Scientist: The target is the bacterial addiction module toxin RelE: MTWSVTLAWKVELTDTAKKQLAKLDKTQAQRITKYLRRVMMLEDPRDAGKALTGNFRTYWRYRVGDYRVICELRDDELVIVAVMIGHRSEVYE

The starting antibody Fv, with heavy (HC) and light (LC) chains each numbered sequentially, is: VH: EVQLVQSGAEVKKPGSSVKVSCKASGYTSDDYAMHWVRQAPGQGLEWIGEIRLDIFFKNYNQKFKDRATLTVDKSTSTAYMELSSLRSEDTAVYYCARQDMTEDPKELKIIWGQGTLVTVSS VL: DIQMTQSPSSVSASVGDRVTITCKASQGINNYLAWYQQKPGKSPKLLIYAANNLQSGVPSRFSDSGSGTDFTLTISSLQPEDFATYFCQQYSIDSNTFGGGTKVEIK

Co-folded model of the target and the binder:
């Protein structure tokens, strides 16, 4: 490793996450995608968000306003895979 | 020290709906799941589903997904389980169980409500 | 769905006896297994989580052995307060499933 090149993570979305983003208005979708672009620029994407437990125990969660973005972090490929997006209205009220 | 207090026993007719409440007292955070489990007389425990407040996700037992609805009222710290199209075989004690999410994915930090008897009879 | 097969359905035993109860999962659950005790008219009480972790305040006579798909709850010396029904639970993937239960009766 002779160059001062920072390894960069990439962001990918599952079909489920793509469909969920497509249902959001443009402003909210842009908030989420902009946030994920910031995460992929971190030295370690685990410097933000929180590990999940239970039936999502291998996944990571990022908080974007009223949304929760569930990701799989693939260290060997340096890929952040957004697998689903939750919104508080799904559970509250 | 969270405690869960459930609503009182209910008697319902077939075809109707029931909504059981589960109120948390004490300090609570958003990093939890509320599970709902039922137990028919003399029988075992049957998981109905969960509502995860840490990821805004609901997960239902396939058997109940078309009839059960889980919600939370944040202002009153009360979780609800609604079961529709009731039948006599839905007669059971219904429990809420709160699982607090921790840093260890294998840890099971769980407390149970006292149970709510729902009787479905004509 | 992961099915949990628990056996026996009941056991008669005397105080001081060693009691064993088994649970088999239909697929691997990575030691995401819990054991509960339930007395008549009461909510389930957690005894053991993550297959081999004793819950705080639970007597050391309760233990689990096994891994993968096969798990065994052992009560090393049965006490009068151990008369109850016992359940296993898997909490590893998408859903939670309980074993059918084992009623421990005093002979």
């Amino acid at each position: 490793m002779t160059w001062s090149v920072t390894l960069a993570w990439k962001v990918e979305l599952t079909d489920t996450a793509k469909k969920q983003l497509a249902k959001l208005d443009k402003t909210q979708a842009q908030r989420i995608t902009k946030y994920l672009r910031r995460v992929m620029m971190l030295e370690d994407p685990r410097d933000a968000g929180k590990a999940l437990t239970g039936n999502f125990r291998t996944y990571w969660r990022y908080r974007v306003g009223d949304y929760r973005v569930i990701c799989e972090l693939r260290d060997d490929e340096l890929v952040i895979v957004a697998v689903m997006i939750g919104h508080r209205s799904e559970v509250y009220e | 020290e969270v405690q869960l207090v459930q609503s009182g026993a209910e008697v319902k007719k077939p075809g109707s709906s029931v909504k059981v409440s589960c109120k948390a007292s004490g300090y609570t955070s958003d990093d939890y799941a509320m599970h709902w489990v039922r137990q028919a007389p003399g029988q075992g425990l049957e998981w109905i589903g969960e509502i995860r407040l840490d990821i805004f996700f609901k997960n239902y037992n396939q058997k109940f997904k078309d009839r059960a609805t889980l919600t939370v009222d944040k202002s009153t710290s009360t979780a609800y389980m609604e079961l529709s199209s009731l039948r006599s075989e839905d007669t059971a004690v219904y429990y809420c169980a709160r699982q607090d999410m921790t840093e260890d994915p294998k840890e099971l930090k769980i407390i149970w409500g006292q149970g709510t008897l729902v009787t479905v009879s004509s | 769905d992961i099915q949990m097969t628990q056996s026996p359905s009941s056991v008669s035993a005397s105080v001081g006896d060693r009691v064993t109860i088994t649970c088999k999962a239909s697929q691997g659950i990575n030691n995401y297994l819990a054991w509960y005790q339930q007395k008549p008219g009461k909510s389930p009480k957690l005894l053991i989580y993550a297959a081999n972790n004793l819950q705080s305040g639970v007597p050391s006579r309760f233990s689990d052995s096994g891994s993968g798909t096969d798990f065994t709850l052992t009560i090393s010396s049965l006490q009068p307060e151990d008369f109850a029904t016992y359940f296993c639970q898997q909490y590893s993937i998408d859903s939670n499933t309980f074993g059918g239960g084992t009623k421990v009766e005093i002979k």

Colleague: Every structure and binding effect here is a computer prediction, not a measurement.

Scientist: How does a mutant with HC D30S, HC F56Y and LC I93P fare?

Colleague: HC F56 nestles against target R68, G86, H87, R88, V91 and Y92, while the other two only graze RelE. Predicted affinity falls. No reliable pose emerges, but the added hydroxyl may suit that site poorly.

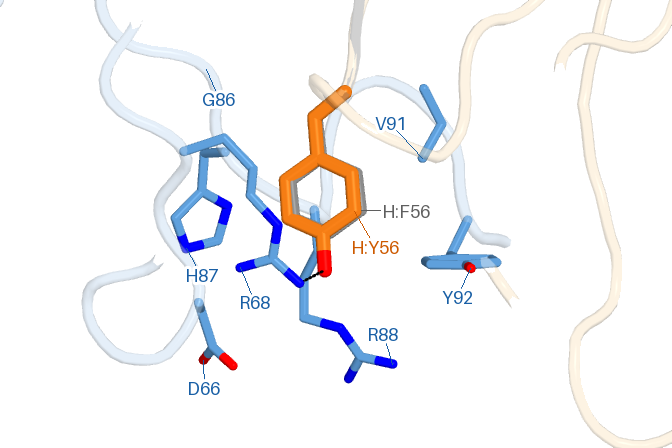
HC F56Y, old side chain gray and new orange, with target residues including R68, H87 and V91 in blue. In every panel, a dashed line is a polar contact in that particular model; the text goes by what most predictions agree on, which may be fewer bonds.

Scientist: What about HC Q99T with LC D94F?

Colleague: Neither original residue makes lasting contact. The pair brings a large predicted gain and becomes the parent sequence. HC T99 brushes target T53, and LC F94 rests on target M84. Covering that methionine plausibly helps, though neither edit is tested alone.

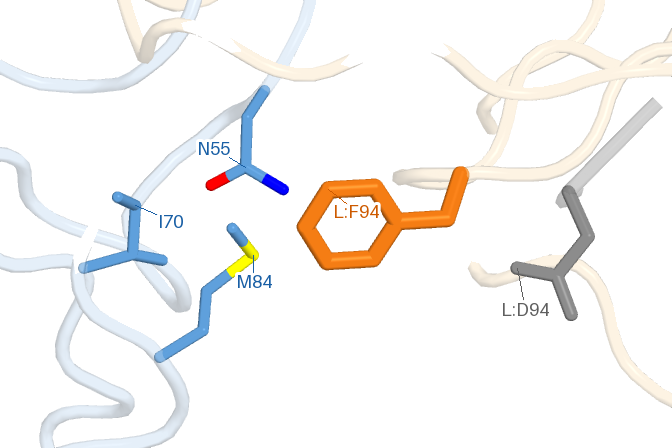
LC D94F with target N55, I70 and M84.

Scientist: And adding HC F57V, HC M101T and LC Y32L?

Colleague: HC F57 touches target M84, HC M101 meets target K50, T53 and R61, and LC Y32 engages target G54 through F56. Predicted affinity rises, so all three stay. HC V57 keeps its partner, HC T101 hydrogen-bonds to target T53, and LC L32 contacts target N55. A new backbone bond between HC P105 and target G54 may contribute.

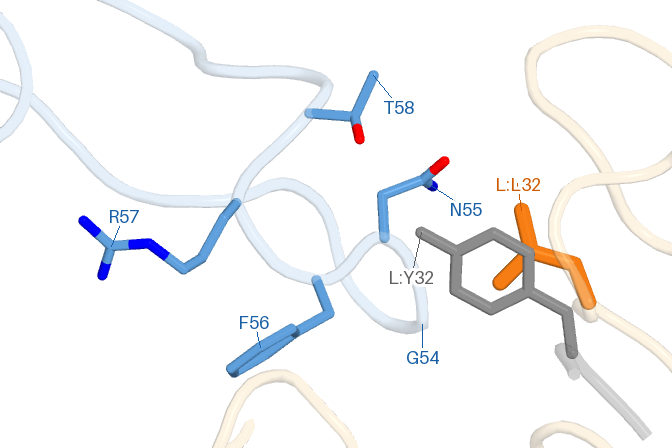
LC Y32L with target G54, N55 and F56.

Scientist: What does HC F56E do alone?

Colleague: The ring lies among target D66, R68, G86 to R88, V91 and Y92. Replacing it gives a large predicted loss, with no dependable pose. Despite the nearby arginines, the site apparently needs a broad nonpolar surface more than a negative charge.

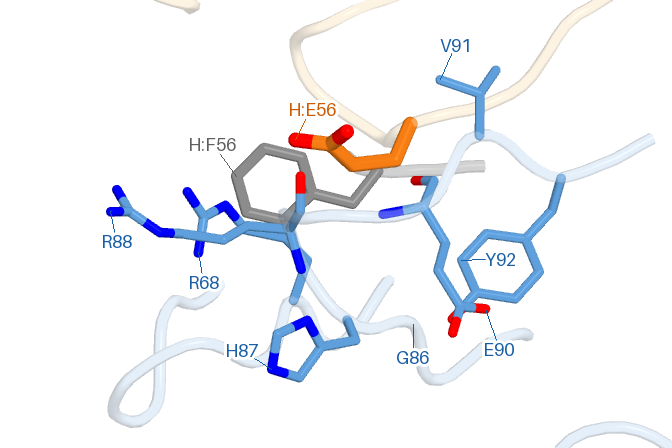
HC F56E with target R68, R88, V91 and Y92.

Scientist: How about HC I51F with HC I55Q?

Colleague: HC I51 leans on target V91, and HC I55 on target L52, R61 and I70. This mutant ranks far worse. Its placement is uncertain, but phenylalanine could crowd the loop, or glutamine could spoil a hydrophobic contact.

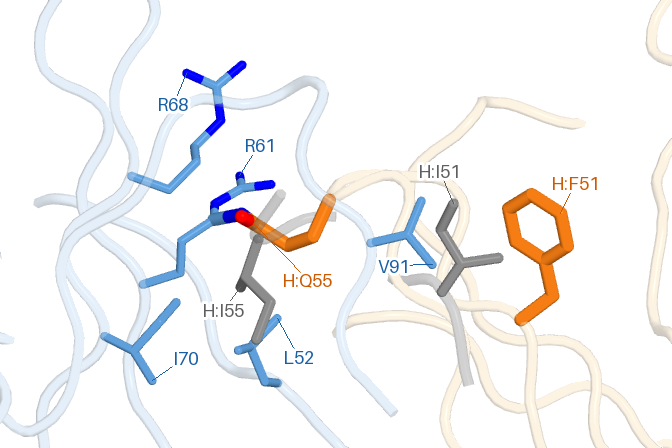
HC I55Q and I51F with target L52, R61, I70 and V91.

Scientist: Suppose we combine HC D31N, HC R52I and LC S95T?

Colleague: HC D31 forms salt bridges with target K50 and R61, HC R52 skims the surface, and LC S95 has no stable partner. Predicted affinity decreases sharply, leaving no trustworthy pose. Losing the aspartate's charge is one likely cost.

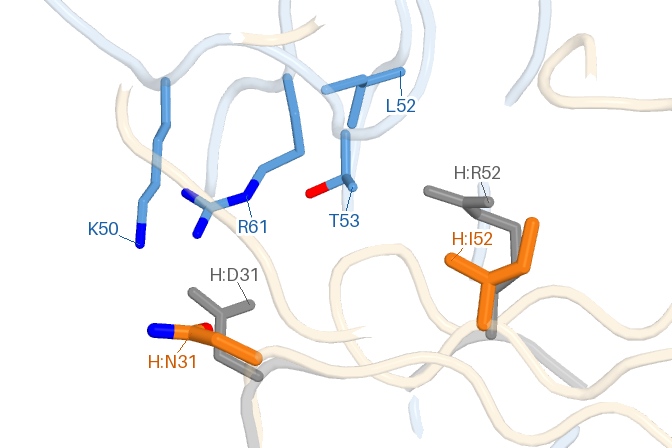
HC D31N and R52I with target K50, T53 and R61.

Scientist: What happens with HC F56Y plus HC V57Q?

Colleague: HC F56 occupies its site between target R68 and Y92, and HC V57 touches target M84. The predicted loss is large. HC Y56 hydrogen-bonds to target R68 but loses D66 and Y92, while HC Q57 adds a bond to target E90. These polar bonds seemingly cannot repay disturbed packing.

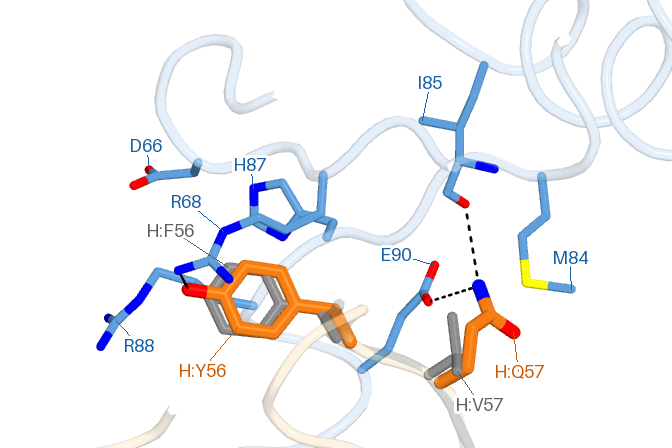
HC F56Y and V57Q with target R68, M84 and E90.

Scientist: And HC R52W with LC F94Y?

Colleague: HC R52 grazes target L52, T53 and V91, and LC F94 sits against target I70 and M84. Predicted affinity falls steeply. Without a credible pose, I can only suspect tryptophan's bulk or a hydroxyl on a nonpolar patch.

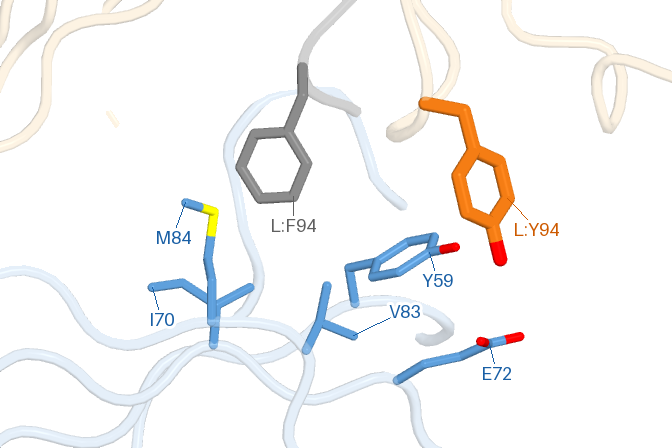
LC F94Y laid onto the parent's pose, with target I70, V83 and M84.

Scientist: What of HC V57Q with HC P105L?

Colleague: HC V57 contacts target M84, while HC P105 touches target A51 and bonds to G54's backbone. Predicted affinity is essentially unchanged, so the parent sequence stays. HC Q57 still reaches target M84, and HC L105 makes only glancing contacts. Glutamine seems tolerable, which points to HC F56Y as the trouble in their earlier pairing.

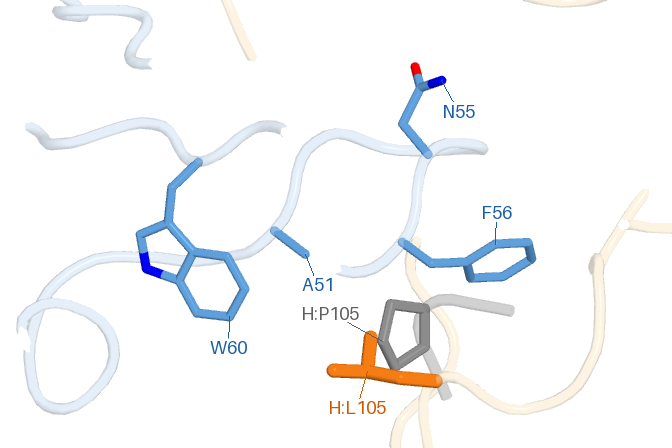
HC P105L with target A51, F56 and W60.

Scientist: And HC V57F with HC P105G, at those same contacts?

Colleague: Predicted affinity increases, making this the parent sequence. The restored HC F57 lies on target M84, the HC G105 backbone bonds to target N55, and HC D54 gains contacts with target T53 and R61. Glycine's flexibility may let the loops settle, though the ring could also help.

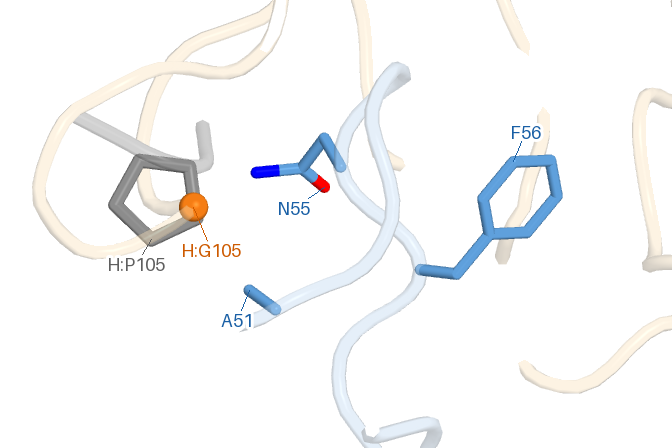
HC P105G with target A51, N55 and F56.

Scientist: How do HC Y32D and HC D54F do?

Colleague: HC Y32 brushes target T53, and HC D54 hydrogen-bonds with target T53 and R61. The pair is expected to reduce affinity greatly. The pose is unresolved, but phenylalanine cannot supply aspartate's side-chain hydrogen bond, which may matter.

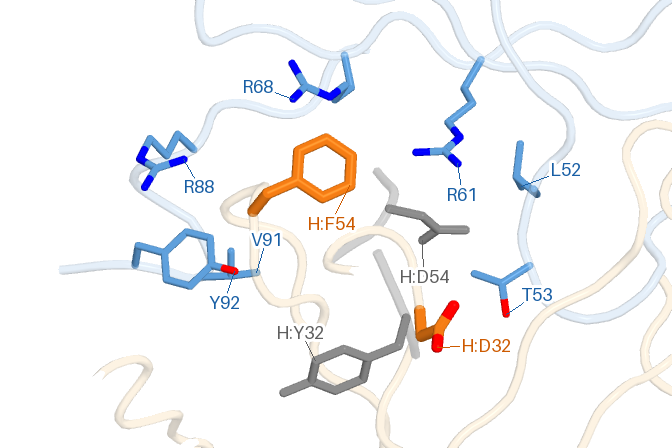
HC D54F and Y32D laid onto the parent's pose, with target T53 and R61.

Scientist: What if HC Y32D comes with HC E107Y?

Colleague: The originals lightly touch target T53 and N55, respectively. This ranks far worse. HC Y107 makes a backbone bond with target G54, but the antibody shifts and HC D54 loses contacts with target T53 and R61. Both HC Y32D mutants suffer, so that tyrosine may brace the neighboring loops.

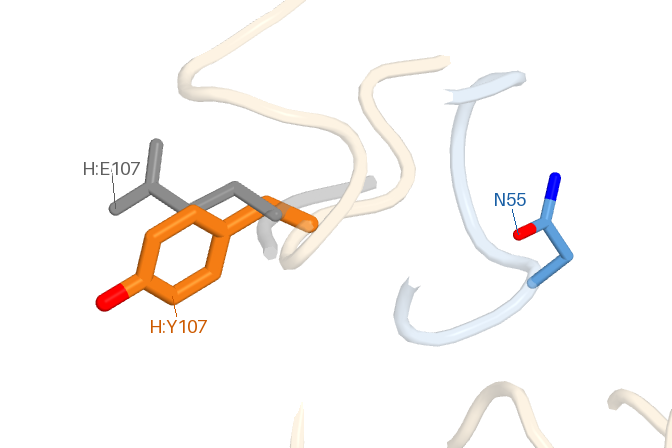
HC E107Y with target N55.

Scientist: Take HC D31E, A33L and F56D together.

Colleague: HC D31 pairs with target R61, HC A33 grazes target T53, and HC F56 fills its usual site. There is a large predicted loss and no reliable structure. An acid replacing the ring echoes HC F56E and might be enough to explain it.

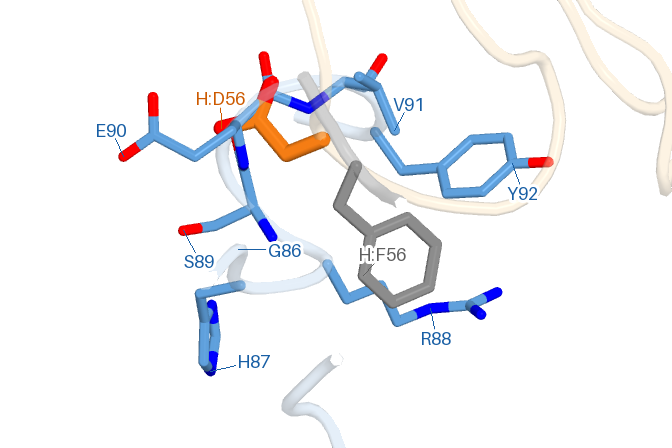
HC F56D laid onto the parent's pose, with target H87, R88 and V91.

Scientist: What about HC R52Y with LC I93L?

Colleague: HC R52 bonds to target T53's backbone, and LC I93 fits against target L52, F56 and Y59. Predicted affinity decreases greatly. In a shifted pose, HC Y52 meets target L52, LC L93 disengages, and HC L53 leaves target V91 and Y92. Either edit could be unseating the antibody.

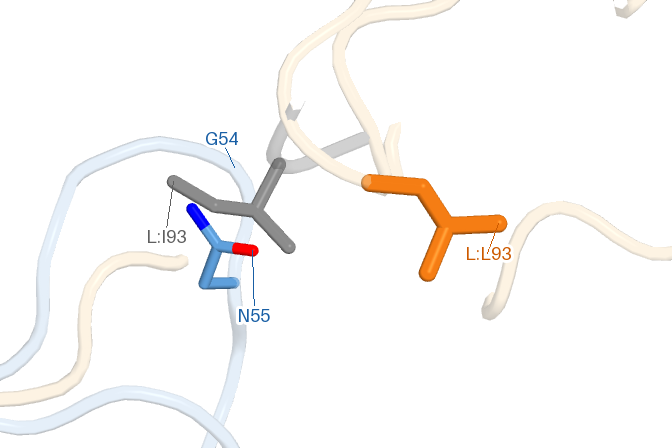
LC I93L, the old binder laid onto the new pose, with target G54 and N55.

Scientist: And HC D54W alongside HC F56D?

Colleague: HC D54 holds target T53 and R61, and HC F56 spans its site from target R68 to Y92. The mutant ranks far worse, with no convincing pose. It probably sacrifices both hydrogen bonding and aromatic packing.

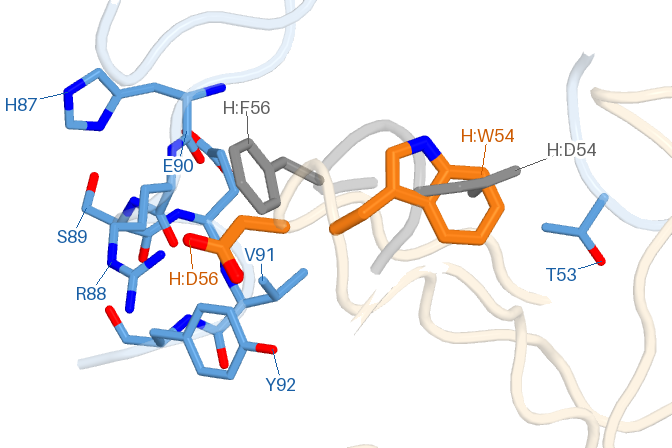
HC F56D and D54W laid onto the parent's pose, with target T53, R88 and V91.

Scientist: How does HC D54G with HC F57P compare?

Colleague: These replace that same aspartate and the ring on target M84. Predicted affinity falls a long way. The new contacts are unclear, but flexible glycine and rigid proline could both distort CDR-H2.

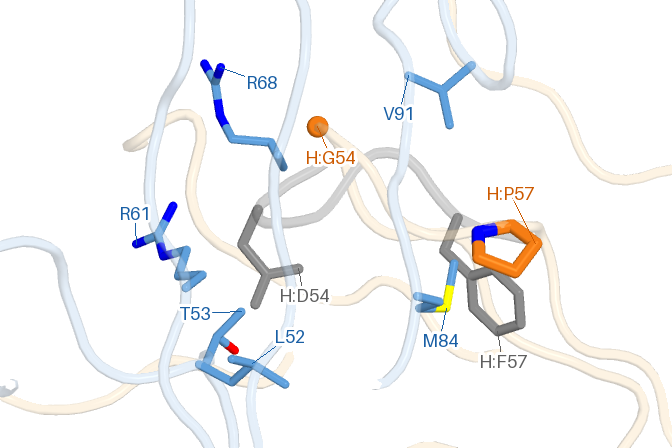
HC D54G and F57P laid onto the parent's pose, with target T53, R61 and M84.

Scientist: What comes of HC I55V, HC T99P and LC I93V?

Colleague: HC I55 contacts target L52, R61 and I70, HC T99 skims target T53 and G54, and LC I93 meets target L52, F56 and Y59. The result is a predicted loss. HC V55 keeps its partners and adds target R68, HC P99 brushes target T53, and LC V93 loses target F56. The shorter side chains may fit less snugly.

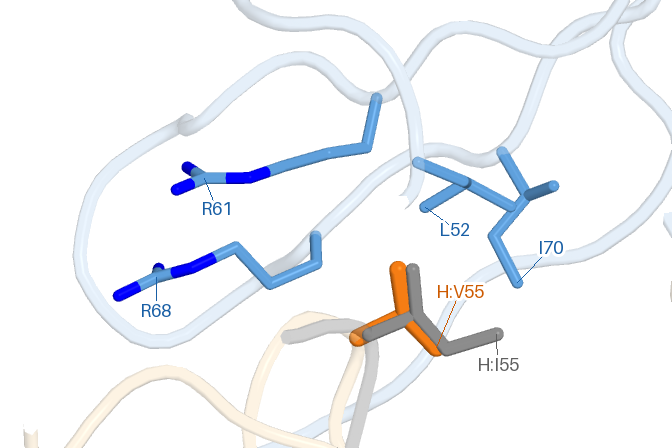
HC I55V with target L52, R61, R68 and I70.

Scientist: And HC L108Q?

Colleague: The leucine rests on target G54. This edit is expected to enhance affinity and is kept. HC Q108 reaches target N55 as well, and HC R52 gains a hydrogen bond to target T53, although some other contacts lapse. An amide probably suits this polar loop better.

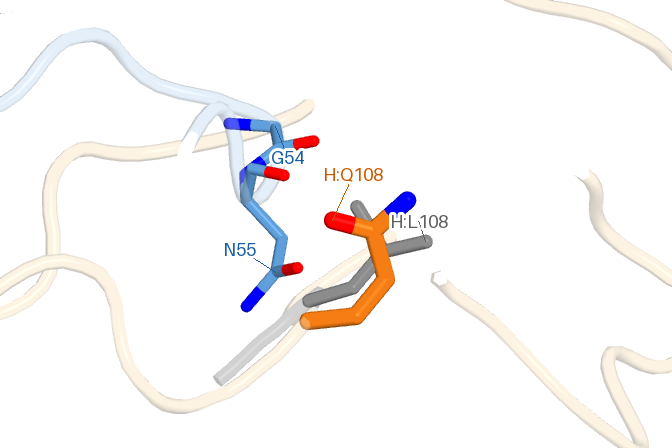
HC L108Q with target G54 and N55.

Scientist: Which sequence ranks best overall?

Colleague: The one carrying HC Q99T, M101T, P105G and L108Q with LC Y32L and D94F. It has a confidently modelled interface and a large predicted gain over the start: VH: EVQLVQSGAEVKKPGSSVKVSCKASGYTSDDYAMHWVRQAPGQGLEWIGEIRLDIFFKNYNQKFKDRATLTVDKSTSTAYMELSSLRSEDTAVYYCARTDTTEDGKEQKIIWGQGTLVTVSS VL: DIQMTQSPSSVSASVGDRVTITCKASQGINNLLAWYQQKPGKSPKLLIYAANNLQSGVPSRFSDSGSGTDFTLTISSLQPEDFATYFCQQYSIFSNTFGGGTKVEIK

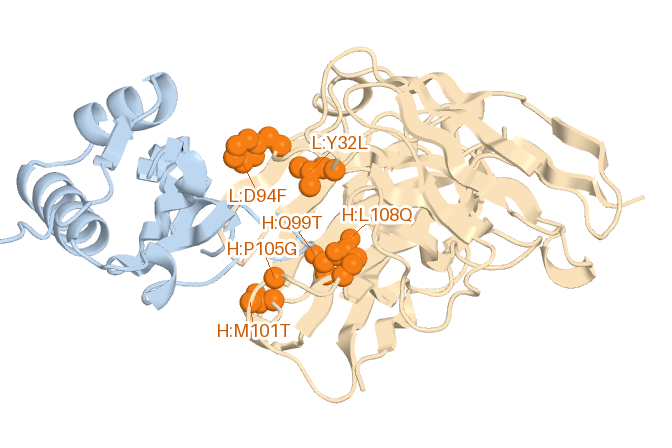
The final complex, target pale blue and binder pale orange, with side chains that differ from the start as orange spheres.

Scientist: So what does RelE want from a binder?

Colleague: The predictions favor a hydrophobic core in CDR-H2: phenylalanine at HC 56 against target R68, G86 to R88, V91 and Y92, flanked by HC I55 on target L52 and I70 and HC I51 and L53 on target V91. HC F57 and LC F94 cover target M84, though HC 57 seems more forgiving, and LC I93 covers target F56 and Y59.

Around that core they favor polar partners: HC D31 for target R61, HC R52, D54 and T99 for target T53, and HC Q108 beside target G54 and N55. They disfavor acids or tyrosine at HC 56, bulky replacements at HC 52 and 54, and aspartate at HC 32. Only HC F56E and L108Q are tested alone, so the other preferences are inferred from contacts and combined edits.